# Side-chain changes in a minibinder against a Prevotella MucBP domain-containing protein

The target was a MucBP domain-containing protein from Prevotella, possibly a single domain of it. Its site comprised an exposed, tyrosine-rich strand edge, the adjoining sheet surface and nearby loops.

Target sequence: MLTGGGEPHTWNKKIYLVDYLIEDSKIEKTQVSVKVQDSNGQIRDVLQQQPGKVLAIRFKKIIKTEERTSESGEVYEHYEFEKLRDAQGNPTLVDAEYYSYTGSKILIDQALNDFSKEDLPSPTVVQQFQGKNGQTFFKFT

Starting 66-residue binder: STERVFRALLELRDELIEELGLDPDELPDFSFYVKRRPDGEYDGVRPYLNGKEIPFPDRAFRFRAE

Predicted complex (target, then binder):
Amino acid sequence: MLTGGGEPHTWNKKIYLVDYLIEDSKIEKTQVSVKVQDSNGQIRDVLQQQPGKVLAIRFKKIIKTEERTSESGEVYEHYEFEKLRDAQGNPTLVDAEYYSYTGSKILIDQALNDFSKEDLPSPTVVQQFQGKNGQTFFKFT
Amino acid sequence: STERVFRALLELRDELIEELGLDPDELPDFSFYVKRRPDGEYDGVRPYLNGKEIPFPDRAFRFRAE
Repeated sequence: MLTGGGEPHTWNKKIYLVDYLIEDSKIEKTQVSVKVQDSNGQIRDVLQQQPGKVLAIRFKKIIKTEERTSESGEVYEHYEFEKLRDAQGNPTLVDAEYYSYTGSKILIDQALNDFSKEDLPSPTVVQQFQGKNGQTFFKFT
Repeated sequence: STERVFRALLELRDELIEELGLDPDELPDFSFYVKRRPDGEYDGVRPYLNGKEIPFPDRAFRFRAE
């Protein structure tokens, strides 16, 4: 899962998602139930072992959001991003970028079905939720 | 390219899972702060495991050499 609760990788904050990639893991495995049609035309469920999937995201941290109005009167958000720091700890003019890797099935499913790379870069929130058993899960919102 | 960086850091993640003895089924969450110079070369990688920075200076250099 993506990290939460610490600087610089806290959840429940808006980030500026720049790109993503979904890859098969070389070391993670998962079992999936796959519907197959046999030679008689009957559909049945078969368990297959497949590589686990990993979602990688590239993003910038947003340090300030301002509402602005365009010349045409449209209201929009302007973002300021965390800057890359030099060896002395001083900010430079280059935006800092982060790469996060998660095997979260929910986030991967959203990336496959809900996102278009043509809409990136885009702000998003990786929001933390609590399940009924106290388990933690994450969704893009 | 960005795709090359994605894949290189995925390999680093897999190596860290094995080195630290983590269970990949527990879905360890890795993040990487990647420093780039104006000429496009990498200046370093700062790894985070489940939101906490872990030391990784030697592995960062080796990772880029491959």

The binder's first strand paired with target E97, Y99 and Y101, while its first helix lay across the neighbouring surface. All structures and outcomes here came from computational prediction, not measurement. Each mutant was built on the running best, and its changes were kept only if it ranked higher.

## G51N

Binder G51, in a loop, grazed target T3 and G6. With asparagine there, the ranking held steady. The new side chain met target H9 and W11, while binder D29 exchanged target M1 and L2 for T102, so gains and losses may have cancelled.

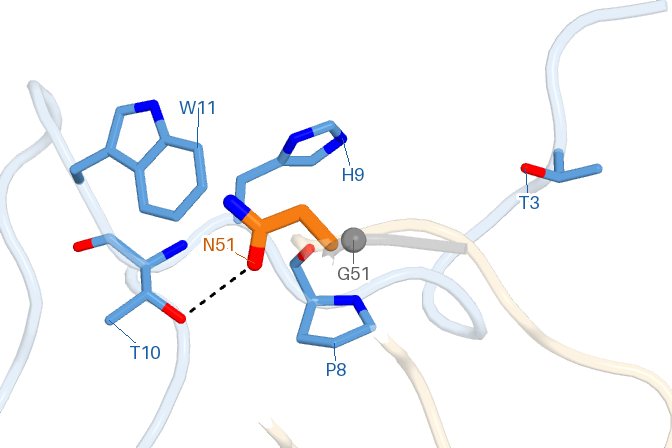
G51N, with the old residue in gray, the new in orange and target residues, including H9 and W11, in blue. Only one of the repeated predictions is pictured each time, with dashes for its possible hydrogen bonds; a bond that most other predictions lack is treated as absent in the text.

## R13W

Binder R13, on the helix, formed a salt bridge with target E28 and rested against Y101. Tryptophan was predicted to be tolerated. The pose shifted, and the indole lay against target V54, Y101, T102 and G103, perhaps burying enough surface to offset the lost charge pair.

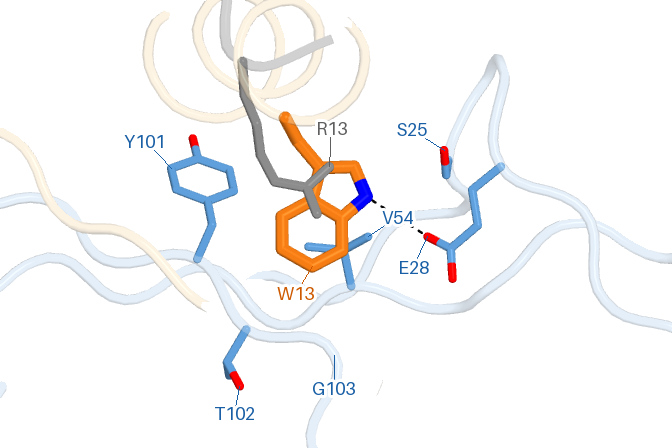
R13W among target E28, V54, Y101, T102 and G103.

## P24I

Isoleucine replaced binder P24, a loop residue touching target I27 and E28. The mutant ranked higher and became the running best. I24 itself only brushed those residues, but binder L27 reached target F138, and binder D29 moved from target M1 and L2 to W11. Removing proline's backbone constraint may have let the loop settle differently.

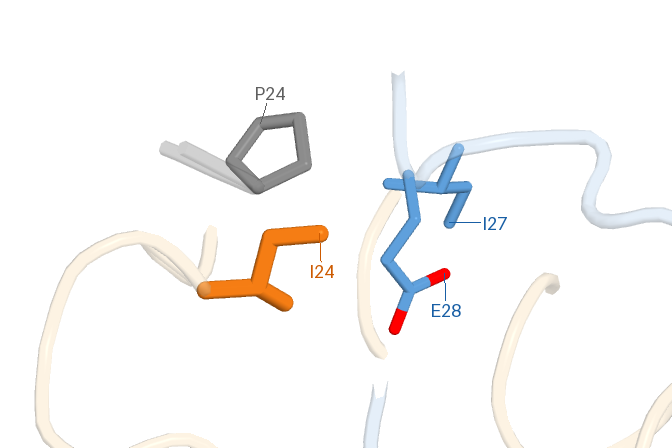
P24I near target I27 and E28, with the old binder overlaid on the new pose.

## L10F and Y48I

Binder L10, on the helix, sat against target E23, V54 and Y101, and binder Y48, on the second strand, against target G6 and P8. Together, the changes were predicted to impair binding. F10 traded target E23 for D24 and S25, while I48 touched target Y98. The ring may have fitted poorly under the helix, but neither change was tested alone.

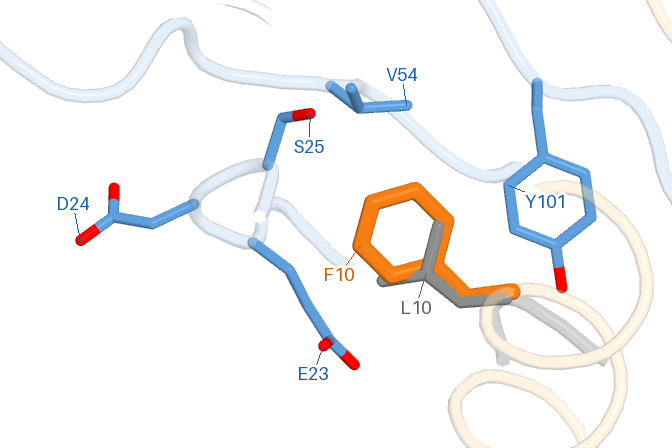
L10F with target E23, D24, S25, V54 and Y101.

## I17V

Binder I17, on the helix, leaned on target I27. Shortening it to valine was expected to make little difference. Valine kept the contact, suggesting that the extra carbon was dispensable.

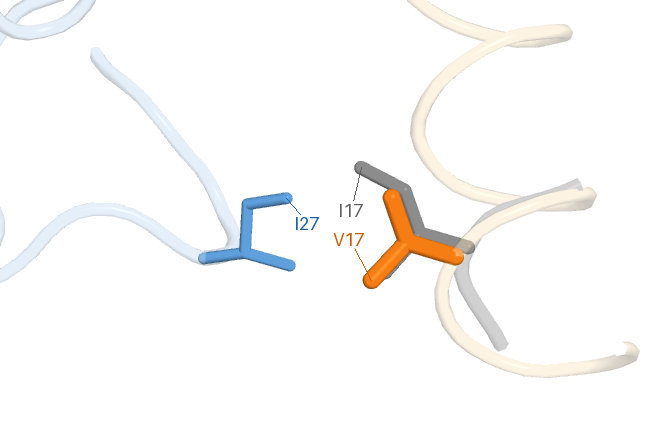
I17V beside target I27.

## Y48F

This change removed the hydroxyl from binder Y48, which lay against target G6 and P8. The mutant ranked level with the running best. The ring still met target P8, so the hydroxyl probably contributed little.

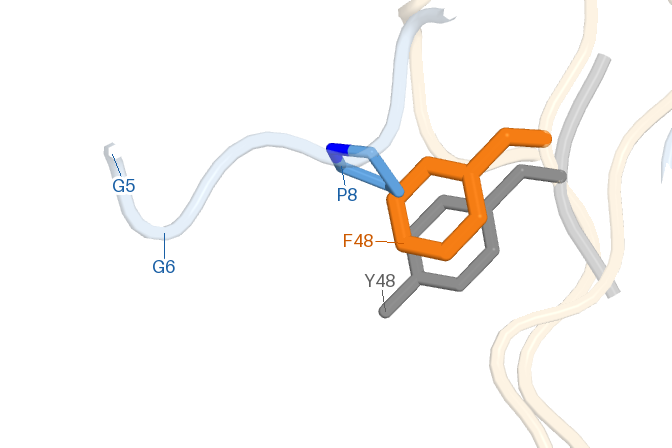
Y48F with target G5, G6 and P8.

## R13L

Leucine replaced binder R13, the partner of target E28 and Y101. The change was predicted to be severely damaging. L13 touched only Y101, and elsewhere the hydrogen bond from binder S31 to target S100 disappeared. Tryptophan had also given up the salt bridge, but leucine presumably lacked the broad surface to compensate.

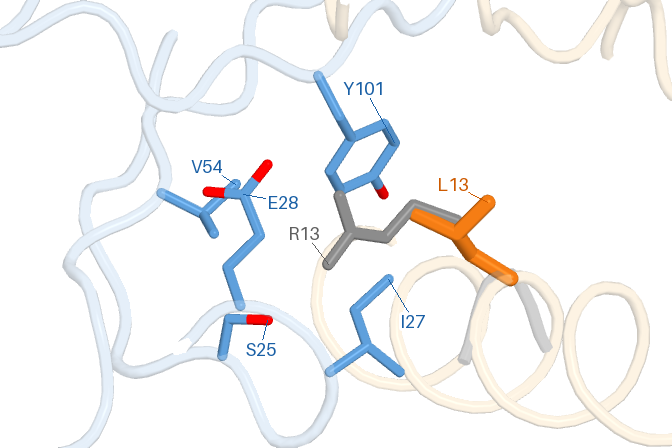
R13L among target I27, E28, V54 and Y101.

## S31T and Y33K

On the pairing strand, binder S31 hydrogen-bonded to target S100, and binder Y33 covered target L84, A96 and Y98. The two changes were predicted to improve binding, and both joined the running best. T31 kept the hydrogen bond and reached target Y98, while K33 stayed against Y98 and formed a salt bridge with target E82. Threonine's preference for strands, the new charge pair or both could account for the gain.

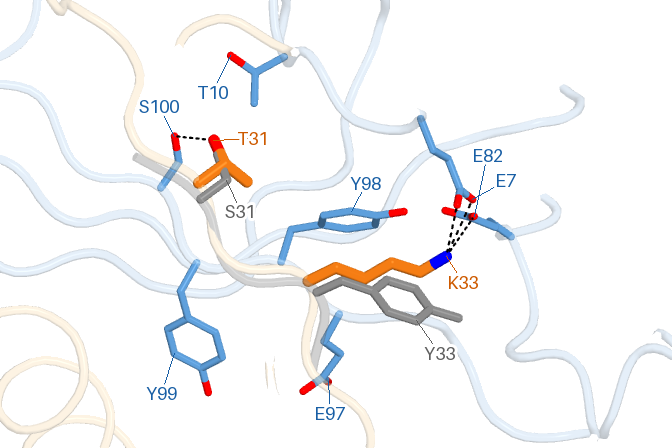
S31T and Y33K with target E82, Y98 and S100.

## E18A and G51V

Binder E18, on the helix, skimmed target I27, and binder G51 lightly touched target P8, H9 and W11. Alanine and valine at these positions left the ranking about the same. Neither made a lasting target contact, consistent with both positions being peripheral.

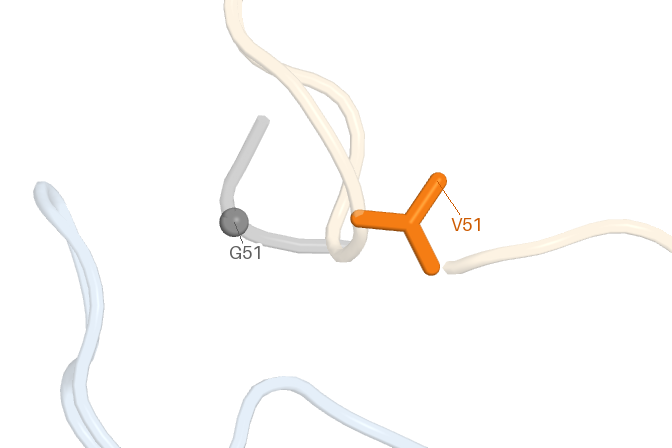
G51V, with the old binder overlaid on the new pose and no target residue close enough to draw.

## K52R

Binder K52, in a loop, had no consistent partner on the target. Arginine was expected neither to help nor to hurt. It reached target G4, but touching a glycine-rich, probably flexible loop seemed to be worth little.

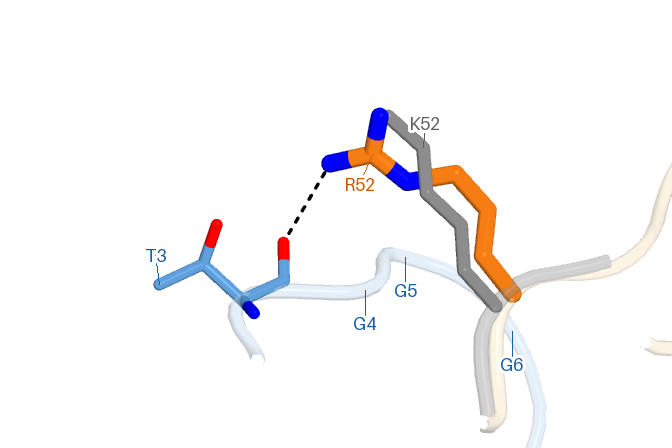
K52R near target T3, G4, G5 and G6.

## D29P

Binder D29, just before the pairing strand, now hydrogen-bonded to target T10 and touched W11. Proline was predicted to be tolerated. Its ring nestled against target W11 and F138, so nonpolar contact may have made up for the lost hydrogen bonds.

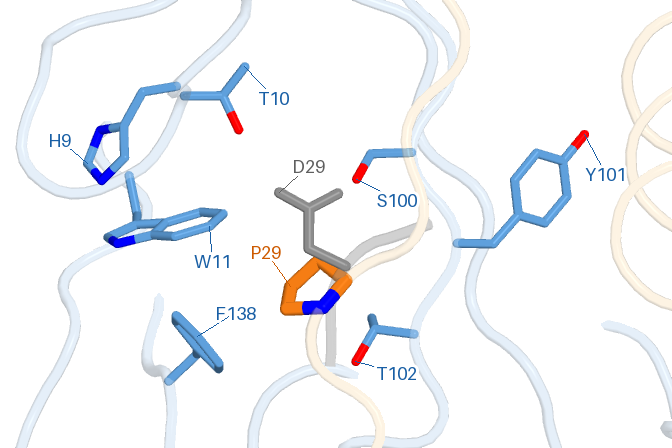
D29P with target T10, W11 and F138.

## R13L and I24H

Binder R13 engaged target E28 and Y101, while binder I24 by now rested on target I27 and E28. With leucine and histidine in their places, the mutant ranked far lower. L13 touched target I27 and Y101 without a salt bridge, and H24 made only glancing contact. The earlier R13L result suggested that leucine could explain the drop, leaving histidine's share unknown.

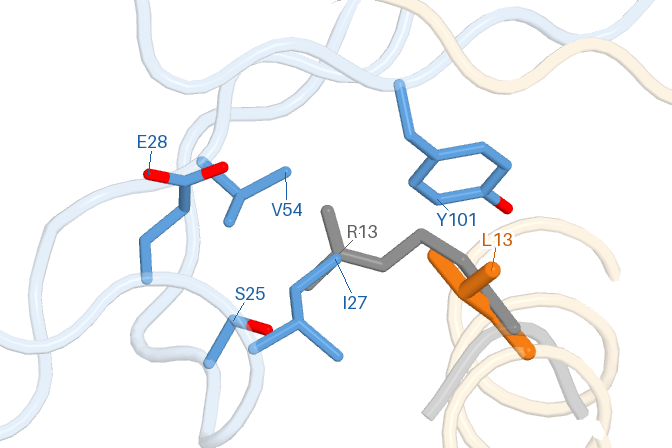
R13L in the double mutant, with target I27, E28 and Y101.

## R7K

Binder R7, on the helix, formed a salt bridge with target E23. Swapping it for lysine had no clear effect on predicted binding. K7 preserved the bridge and touched target L21, so either long, positive side chain appeared to serve.

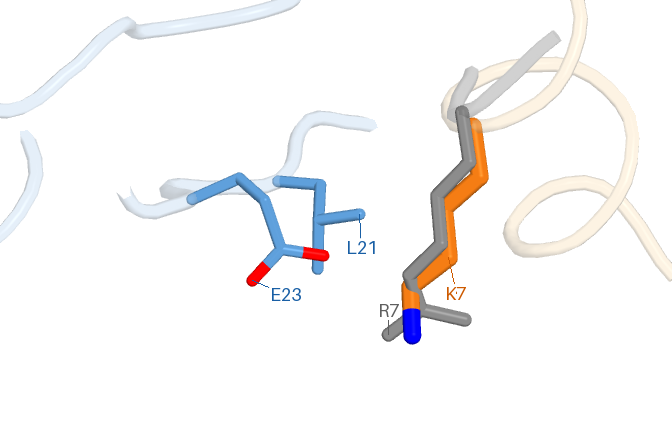
R7K beside target L21 and E23.

## N50M

Methionine replaced binder N50, a loop residue lying against target W11. The mutant ranked alongside the running best. M50 scarcely reached the tryptophan, so its greater hydrophobicity probably went unused.

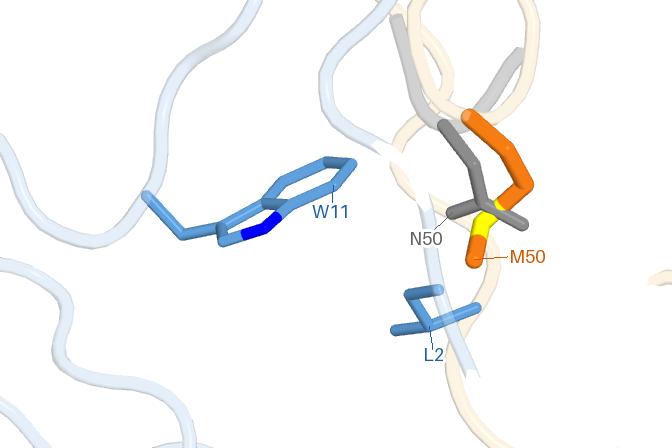
N50M near target L2 and W11.

## F32I

Binder F32 paired through its backbone with target Y99 and laid its ring against Y101. Isoleucine was expected to hurt binding. The backbone pairing survived, but the Y101 contact vanished. Although isoleucine suits strands, it apparently lacked the reach of the aromatic ring.

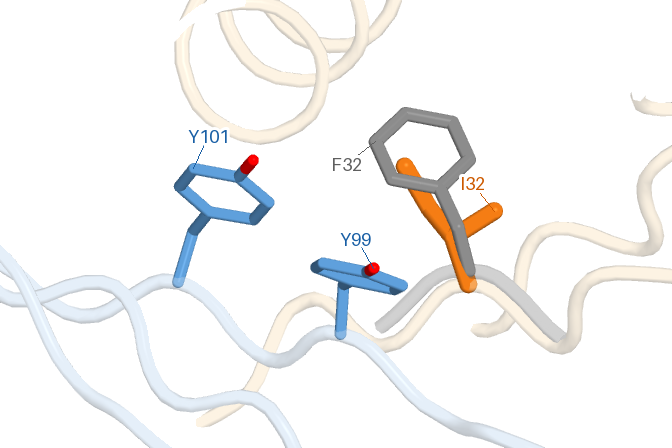
F32I with target Y99 and Y101.

## K52V and F56Y

Binder loop residues K52 and F56 had no persistent contact with the target. Changing them to valine and tyrosine was predicted to be neutral. Neither replacement engaged the target, which probably explained the result.

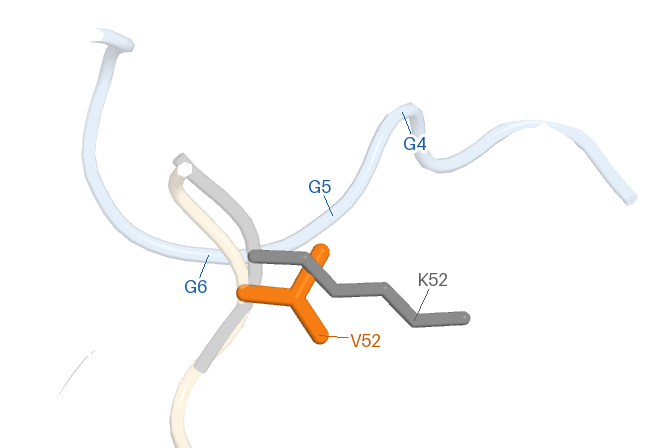
K52V near target G4, G5 and G6.

## N50D

Aspartate put a negative charge on binder position 50, where asparagine had touched target W11. The ranking hardly moved. D50 only grazed W11, and, as with methionine, loosening this contact seemed to cost little.

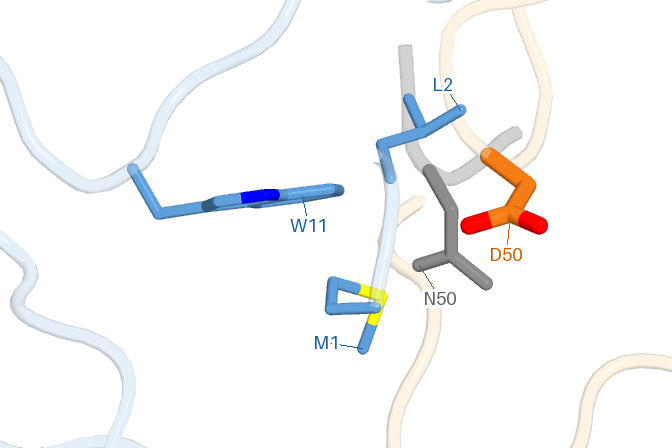
N50D with target M1, L2 and W11.

## D29M

Methionine replaced binder D29, which hydrogen-bonded to target T10 and lay against W11. This was predicted to be advantageous, and the mutant became the running best. M29 settled against target S100 and T102, and binder R36 gained contact with target L84, although binder N50 left target W11. The flexible, nonpolar chain may have covered a part of the target strand that proline had not reached.

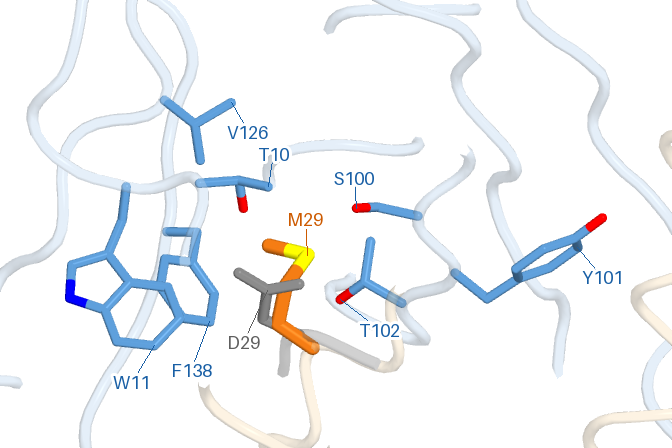
D29M among target T10, W11, S100 and T102.

## V5S and K35L

Binder V5, on the helix, touched target Y99, and binder K35, on the pairing strand, touched target M1. The double change was predicted to be tolerated. S5 still met Y99, L35 brushed target L84, and binder R36 lost its salt bridge with target E97. The contacts did not explain why that loss carried no clear penalty.

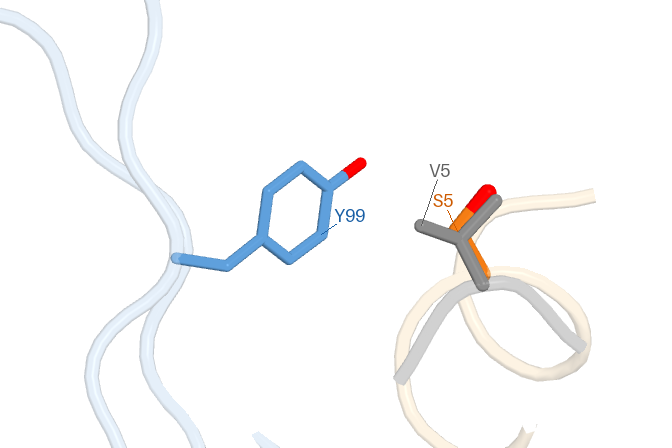
V5S beside target Y99.

## The design with P24I, D29M, S31T and Y33K

The best design carried these four changes. It ranked far higher than the starting binder, and its interface was predicted with confidence.

Final sequence: STERVFRALLELRDELIEELGLDIDELPMFTFKVKRRPDGEYDGVRPYLNGKEIPFPDRAFRFRAE

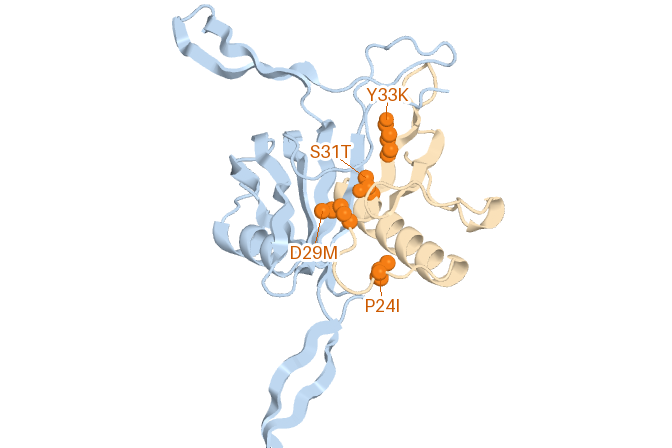
The final complex, with the target in pale blue, the binder in pale orange and side chains differing from the start as orange spheres.

## What the predictions favored

The modelled interface rested on a paired strand and a helix. The backbones of binder F30, F32 and V34 bonded to target Y101, Y99 and E97. Along that strand, the predictions favored an aromatic ring at 32 to reach target Y101, and threonine at 31 combined with lysine at 33, facing target S100, Y98 and E82. In the preceding loop, they preferred isoleucine to proline at 24, and methionine to aspartate or proline at 29.

On the helix, binder F6 occupied a broad patch including target L21, A56, I57 and Y99, while binder L9 and L10 added nonpolar contact with target Y101. F6 and L9 were never varied, so their importance was inferred from structure alone. Binder position 7 accepted either arginine or lysine opposite target E23. Position 13 fared best with arginine bridging to target E28 or tryptophan covering the nearby surface.

The predictions argued against leucine at binder position 13 above all, and also against isoleucine at 32 and the pairing of L10F with Y48I. Changes tried at the binder's peripheral positions 18, 50 to 52 and 56 offered no predicted gain.